# Shaping a minibinder to a bacterial DUF6265 protein

A glutamate in greasy company distinguishes this site on a bacterial DUF6265 domain-containing protein. It lies on a strand, near leucines, valines and tyrosines, while the surrounding strands and loops mix further nonpolar patches with many acidic groups. The binder is an 80-residue helical miniprotein with a glycine-rich leading loop.

Target sequence: MLRRLTLLTLLVLAAAPAAAQDRCDVLAPLAWLQGEWRTEDGRARETWSVLSKDSWEGVARVGRTEESLRLLAMEGEVFYLAKVAHNDLPTVFRMVECGENRAAFANPEHDFPQLLVYQLHEDGRLTVDVSGDEGRGFRLDFRKVESDESRAR

Starting binder: EKFSRGGGENKKDRKRQRKLLLQILQRLIKYFQKNGGSDSDDIEEFWEKVIDLLEAFPDPGENFLKKFLRKLMEAFEEAK

Predicted complex (target, then binder):
Amino acid sequence: MLRRLTLLTLLVLAAAPAAAQDRCDVLAPLAWLQGEWRTEDGRARETWSVLSKDSWEGVARVGRTEESLRLLAMEGEVFYLAKVAHNDLPTVFRMVECGENRAAFANPEHDFPQLLVYQLHEDGRLTVDVSGDEGRGFRLDFRKVESDESRAR
Amino acid sequence: EKFSRGGGENKKDRKRQRKLLLQILQRLIKYFQKNGGSDSDDIEEFWEKVIDLLEAFPDPGENFLKKFLRKLMEAFEEAK
């Protein structure tokens, strides 16, 4: 009577992303963010362009809402600023994660949102997760807009 | 507003966010005063970053911040 108990151990691999704990002190590692991004349904657009090595500008539009965005590298930190027209000054977020294709910015003192997460995926999608307390949040799922002139070789 | 990163119109939150922004700027100004007060290249680089911040936001309702920064520019020039 052959009784072999084969123990199938389900290993839950809790793989921490290699760069999830790191912060960047300059903007260059975020070069993947540059350019124009649009959702497939056309409801959202976001652009990023360089003003200087330490200052990038962005514009985000989601439905009727438009924001002026800024990334600033100052004193070994990276700041993300977002300005809506009805507010007199921008809201500031600090970079809390910087990875090869990922960046996160946080402001725990903000009513909403408190966390912004940019992730570039292997298929070329850029997701932006905007979240706060009480399960509030939204996700933007972008594709990069490519110029036909720059691709026509 | 509900799809914004810069937040809604809650006045208490806006006051808190303005205070946080100004605290960050004040900290950076103090750092440059300590470490770059005699080096004009460091002071100019700092001012370029601050001016770039202000010019990136098209809303002129930031007059308070502009006046504060002008006074700070005058103080840096006098320290040369």

Every structure and binding outcome here is a computer prediction, not a measurement. Each variant is compared with its parent, the best design up to that point, and all swaps are in the binder.

## 1. G8V

Following G8V, the binder is predicted to bind the target more weakly. G8, in the leading loop, forms a backbone hydrogen bond to target N87, whereas the valine variant cannot be placed reliably. As the loop lies in this parent, it may need glycine's freedom to make that bond. The parent stands.

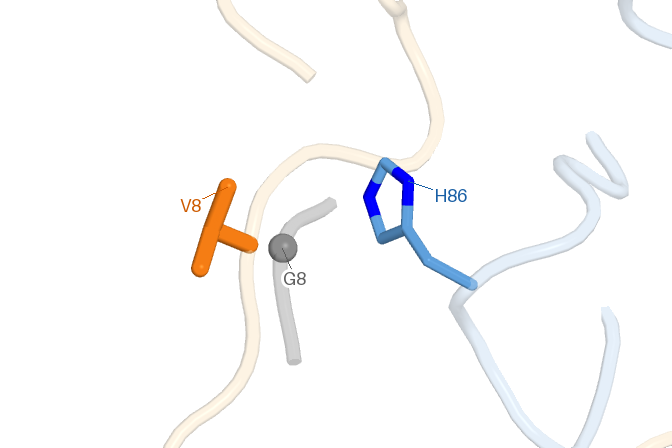
G8V near target H86, with the old side chain in gray, the new one in orange and target residues in blue. These views use one predicted model apiece and draw its polar contacts as dashes; the description keeps to bonds found in a majority of the models.

## 2. R5Y, R27K, A56M and P58S

R5Y, R27K, A56M and P58S may together make the binder more potent than its parent, and all are carried forward. In the leading loop, R5 forms salt bridges with target E46 and E67. Y5 instead hydrogen-bonds to E46 and lies against target A60, L69, Y80 and L116, a plausible match for a ring with a polar tip.

On helix 2, A56 reaches only target R70, while methionine extends to L69, L81, K83 and P90. Loop residue S58 adds hydrogen bonds to target K83 and the D88 backbone, the latter perhaps using the amide hydrogen that proline lacks. On helix 1, K27 preserves the salt bridge to target E77. Binder F3 also gains contact with target F112, P113 and V130. No single swap can be credited.

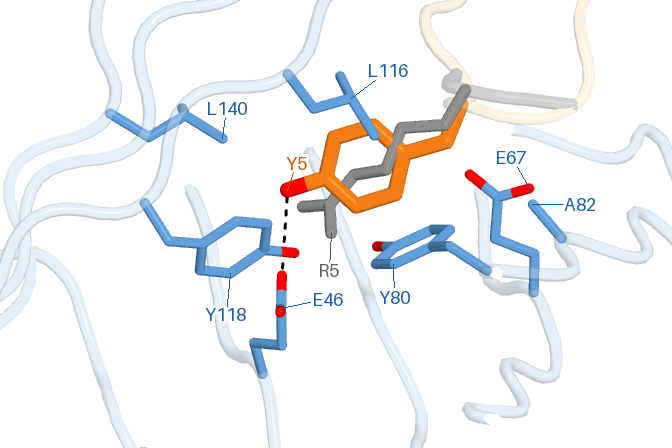
R5Y among target E46, E67, Y80, L116 and Y118.

## 3. Y5L and R14S

Grafting Y5L and R14S onto the parent loosens its predicted grip. Leucine still meets target L69 and Y80 but gives up the hydrogen bond to E46. On helix 1, R14 hydrogen-bonds to target T91 and the L89 backbone, which serine appears too short to reach. Either loss could be responsible, and neither swap is kept.

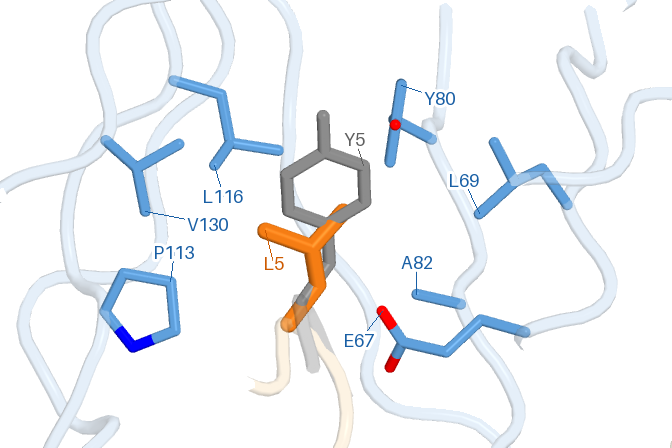
Y5L beside target E67, L69, Y80 and V130.

## 4. F3Y and D59E

The F3Y, D59E variant is dropped, with weaker computed binding. Tyrosine stays against target V62 and F138 but loses F112, P113 and V130; its hydroxyl may be unwelcome in these nonpolar surroundings. Loop residue D59 only grazes target D88, and E59 finds no lasting partner. The effects cannot be separated.

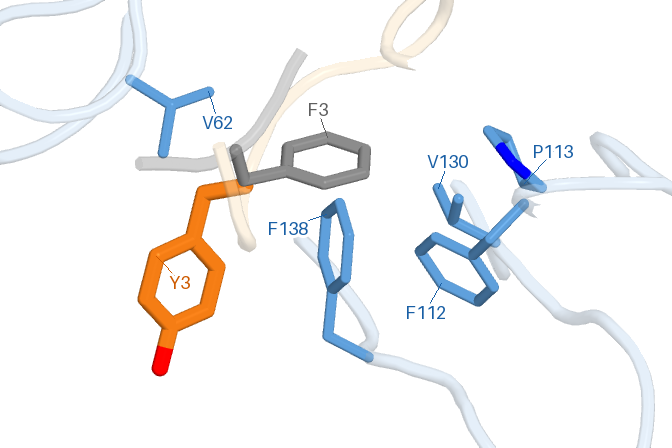
F3Y with target V62, F112, P113, V130 and F138.

## 5. Y5F and P60E

Following Y5F and P60E, predicted binding is far weaker, and the complex has no dependable arrangement. Phenylalanine lacks the hydroxyl that bonds to target E46, which could leave that carboxylate unsatisfied beside a ring. P60E replaces a rigid loop residue resting on target L89 with a flexible acid. Either might do the damage, and the parent is retained.

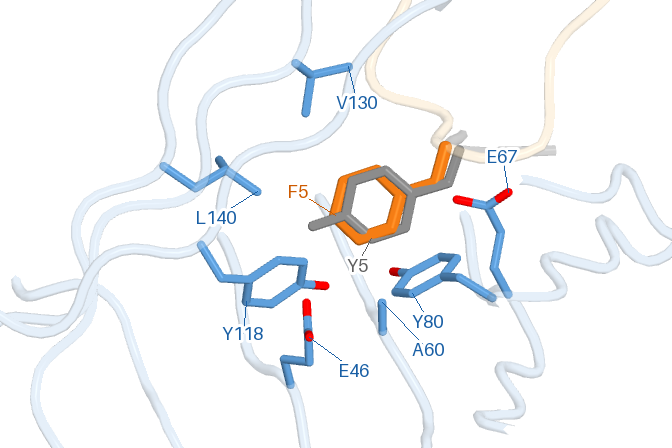
Y5F near target E46, A60, E67 and Y80.

## 6. Q17E and L28K

Q17E and L28K are expected to leave the binder far less potent, and are discarded. No trustworthy placement emerges, so only the parent's helix 1 contacts offer clues. Q17 hydrogen-bonds to target N107 and the E109 backbone; glutamate loses the donor group and brings negative charge toward an acidic loop. L28K puts a charge where leucine meets target M74.

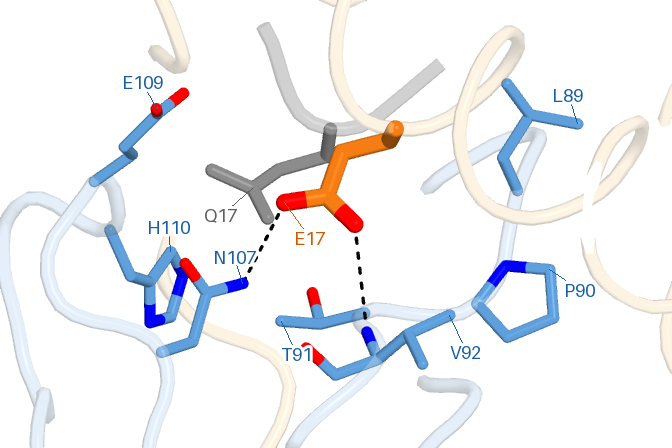
Q17E beside target T91, N107, E109 and H110.

## 7. Y5N and K27Y

Grafting on Y5N and K27Y greatly loosens the modelled grip, leaving the binder's position uncertain. Asparagine is polar but probably too small to cover the target leucines that Y5 touches. Tyrosine at 27 cannot keep the salt bridge with target E77. The blame is unresolved, and the parent continues.

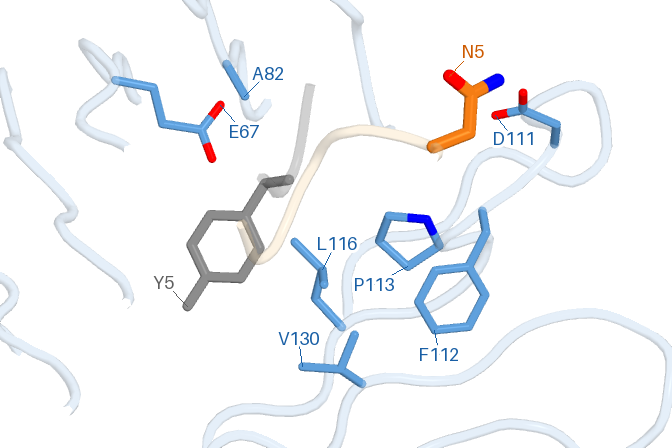
Y5N, overlaid on the earlier design's pose, near target E67, L116 and V130.

## 8. F57Q

The F57Q variant brings no clear predicted gain or loss. In the loop after helix 2, F57 rests on target L89 and P90. Glutamine instead lies against target K83 and D88 and hydrogen-bonds to the D88 backbone. Salt bridges from binder R18 and K49 also lapse. The new polar contact may offset the losses, suggesting that a ring is optional here. The parent keeps F57.

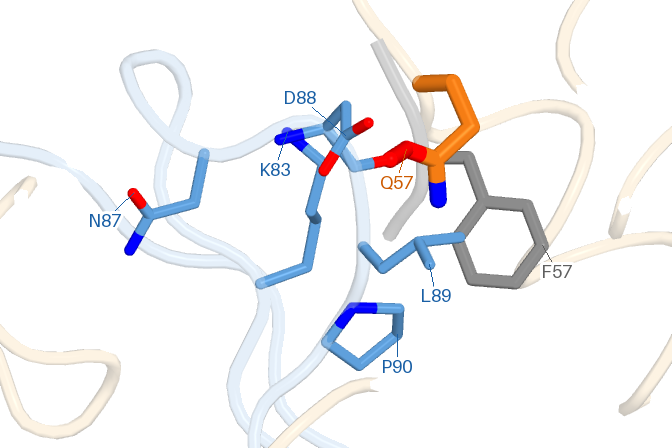
F57Q near target K83, D88, L89 and P90, with the old binder overlaid on the new pose.

## 9. F3L and P60Y

Following F3L and P60Y, the binder is predicted to bind far more weakly and has no well-defined seat. Leucine offers less flat surface than phenylalanine to target V62 and F138. Tyrosine removes the backbone restraint of P60, next to target L89. Proline was also replaced in variant 5, but never alone, so it is only a suspect. Both swaps are rejected.

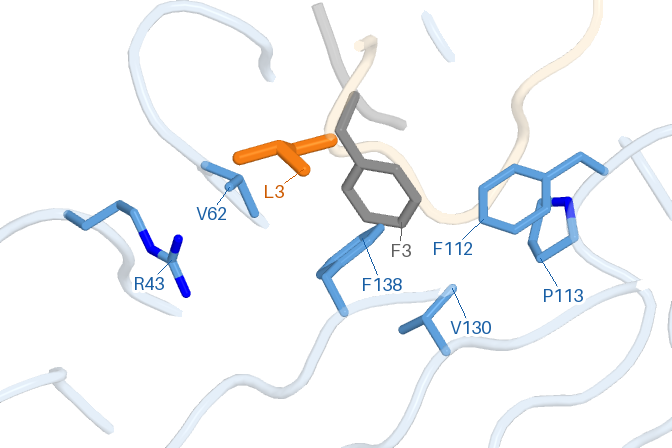
F3L among target V62, F112, P113 and F138.

## 10. L28I and K49E

L28I and K49E may render the binder less potent than the parent, which stands. Isoleucine keeps leucine's contact with target M74. The larger change is on helix 2, where K49 pairs with target D54 and hydrogen-bonds to the A73 backbone, while E49 merely brushes the surface. Placing an acid near D54 is a plausible cost, although it is not tested alone.

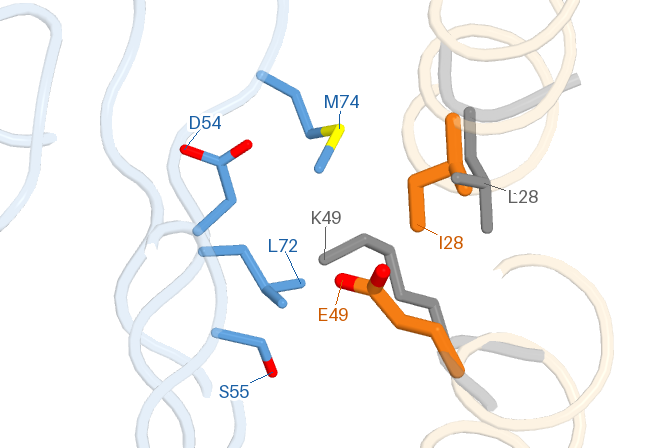
K49E and L28I near target D54, S55, L72 and M74, with the old binder overlaid on the new pose.

## 11. G6A and P60H

Grafting G6A and P60H onto the parent weakens its computed hold. The G6 backbone hydrogen-bonds to target E67, N87 and T91. Alanine trades N87 for H110, and its methyl meets target A82 and V84. H60 lies against target D88 rather than L89. These contacts do not explain the decline, though both swaps alter backbone preferences. Neither is kept.

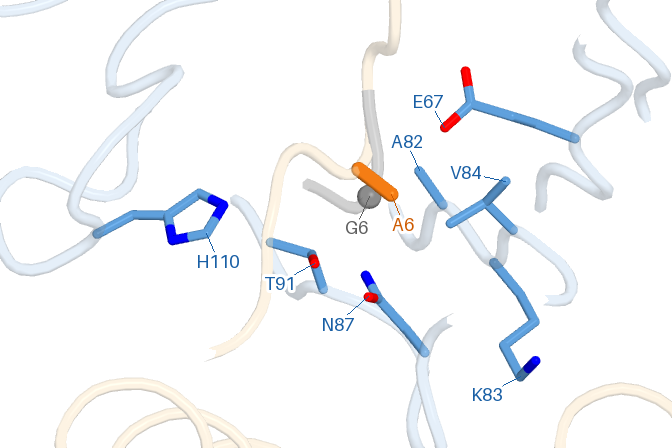
G6A among target E67, A82, V84, N87, T91 and H110.

## 12. K2V, E9Y, K27H and K49A

The K2V, E9Y, K27H, K49A variant is about level with the parent in predicted binding and is not adopted. Position 2 contributes little contact either way. Y9 leaves target H86 for N87 and L89, and H27 exchanges the salt bridge to target E77 for contact with M74, E75 and F79. A49 loses the lysine's contacts, including target D54. Those salt bridges therefore seem dispensable, at least when new contacts compensate.

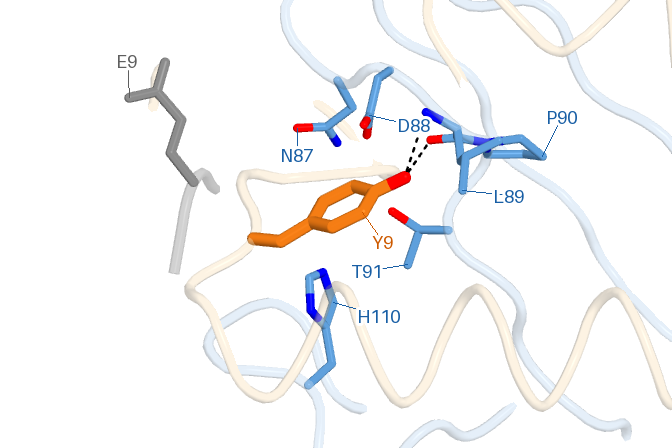
E9Y beside target N87, D88 and L89, with the old binder overlaid on the new pose.

## 13. E9Q

Following E9Q alone, the binder is predicted to bind more strongly and becomes the new parent. E9, in the leading loop, simply leans on target H86. Q9 hydrogen-bonds to target N87, T91 and the L89 backbone. An amide can donate hydrogen bonds as a carboxylate cannot, and it removes a negative charge near target D88; both probably help. Binder F3 loses target F112, P113 and V130 here, so that loss alone is a poor explanation for earlier declines.

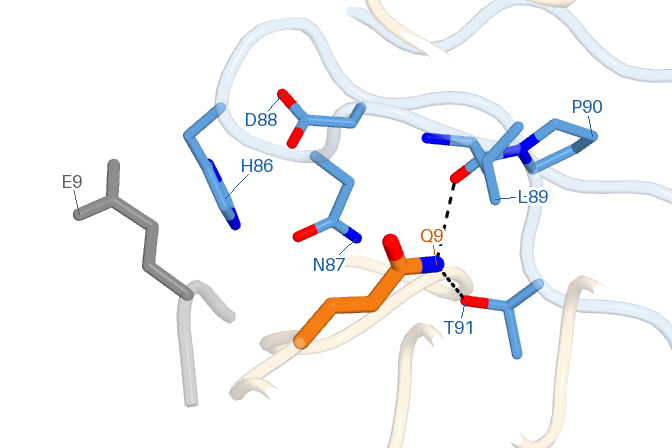
E9Q with target H86, N87, D88, L89 and T91.

## 14. Q23E and Y31E

Q23E and Y31E, both on helix 1, may make the binder more potent, and are carried forward. E23 turns a hydrogen bond with target R94 into a salt bridge, despite the nearby target E77. E31 hydrogen-bonds to the target E75 backbone and touches M74, but sits near the like charges of D54 and E75, where tyrosine was neutral. The R94 pairing is the easier gain to rationalize, though neither swap is isolated.

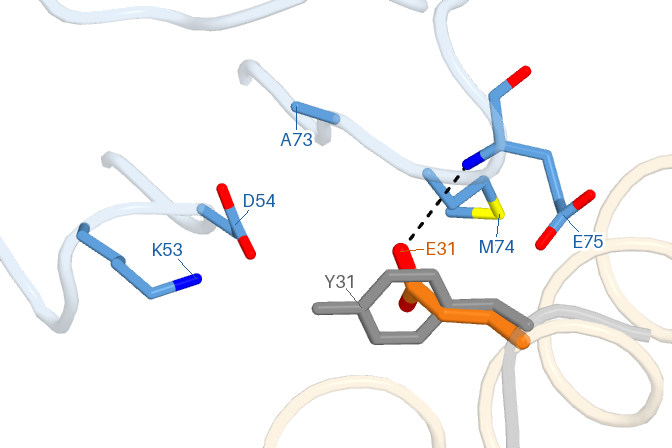
Y31E near target D54, M74 and E75.

## 15. G8I and E45Q

Grafting on G8I and E45Q leaves the predicted grip about unchanged, so the parent stays. Isoleucine, like glycine in this parent, only skims target H86 and N87. On helix 2, Q45 removes a like charge near target D54 but makes no lasting contact. The contrast with G8V may reflect context: G8 no longer makes its backbone bond to N87, so a branched residue may now cost less.

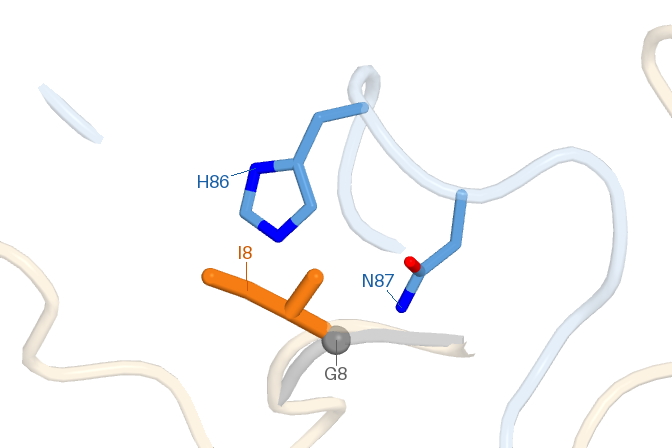
G8I near target H86 and N87.

## 16. F3W and D13A

The F3W, D13A variant shows no real change in computed binding and is set aside. Tryptophan keeps target V62 and F138 and adds R43, so a larger ring appears to fit. On helix 1, alanine gives up the hydrogen bonds of D13 to target H110 and the D111 backbone, but also removes an acid near D111. Gains and losses may cancel.

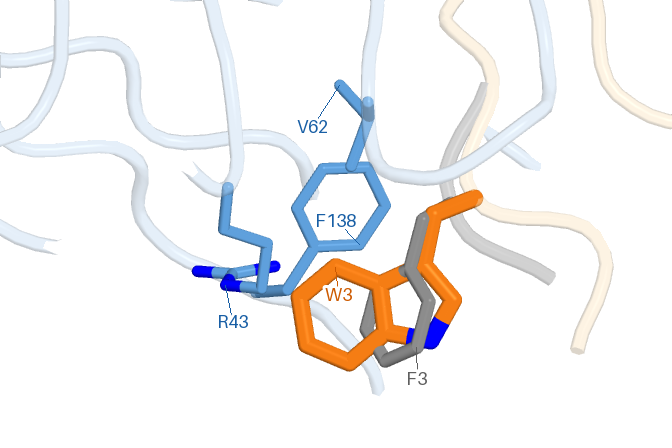
F3W against target R43, V62 and F138.

## 17. D13N and D52L

Following D13N and D52L, predicted binding is stronger, and both swaps join the parent. N13 stays against target H110 and hydrogen-bonds to D111, a partner likely to prefer an amide to another acid. On helix 2, D52 hydrogen-bonds to target S55 and pairs with R70; leucine instead nestles against target L51 and R70. Nonpolar contact may be worth more than that salt bridge, but the credit cannot be divided.

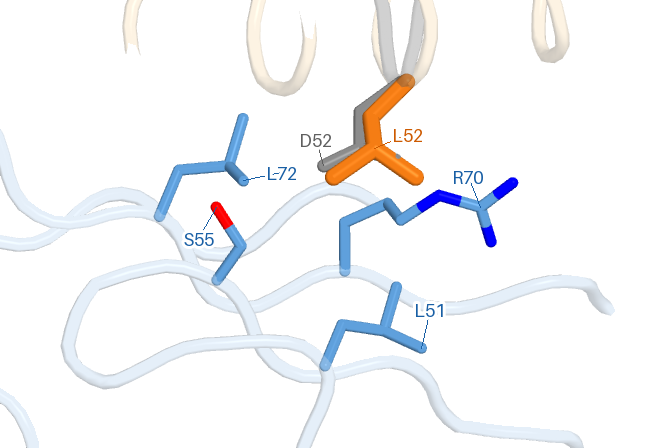
D52L with target L51, S55, R70 and L72.

## 18. R16Q and G61A

R16Q and G61A are expected to render the binder less potent, and are not kept. On helix 1, R16 forms a salt bridge with target D111 and a hydrogen bond to the E109 backbone. Glutamine loses both, although it bonds to target N107 and binder K12 takes up D111. Loop position 61 has no lasting target contact in either form, yet binder D59 loses its backbone bond to target D88. Lost charge or an altered loop could be responsible.

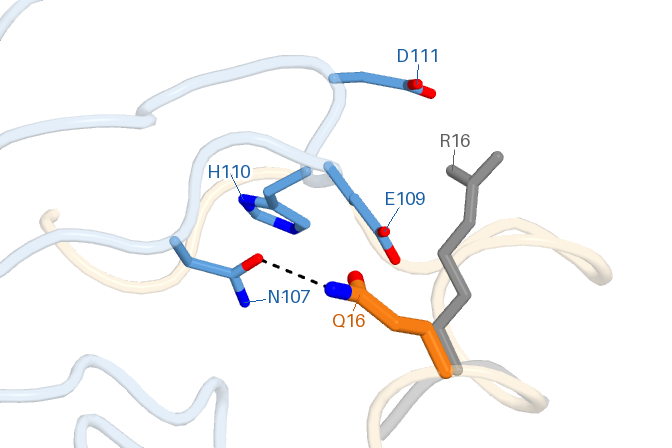
R16Q beside target N107, E109, H110 and D111.

## What the target wants

Variant 17 is the best design overall, with a confidently modelled interface and far better predicted binding than the start. It carries R5Y, E9Q, D13N, Q23E, R27K, Y31E, D52L, A56M and P58S.

Final binder: EKFSYGGGQNKKNRKRQRKLLLEILQKLIKEFQKNGGSDSDDIEEFWEKVILLLEMFSDPGENFLKKFLRKLMEAFEEAK

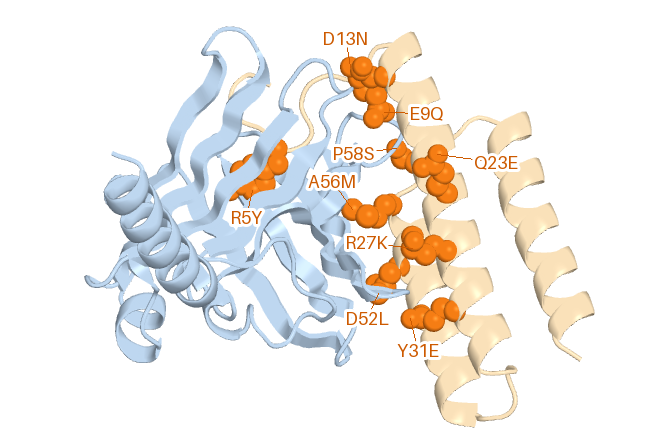
The final complex, with the target in pale blue, the binder in pale orange and side chains that differ from the start as orange spheres.

In the binder's leading loop, the predictions favor tyrosine at 5, with its ring among target L69, Y80 and L116 and its hydroxyl at E46. They also favor phenylalanine or tryptophan at 3, against target V62 and F138, and glycine at 6. Neutral amides suit positions 9 and 13, near target D88 and D111.

On the binder's helices, the favored pattern is arginine at 16 for target D111, glutamine at 17 and glutamate at 23 for target R94. Nonpolar L21 and I24 cover target L89, V92 and F79, while L52 and M56 lie on either side of target R70. The following loop does well with serine at 58 and proline at 60.

The predictions argue against acids at binder positions 9, 17 and 49, against replacing Y5 or P60, and against leucine or tyrosine at 3. Most of these preferences rest on combined swaps; E9Q is the only improvement demonstrated in the model by a single swap.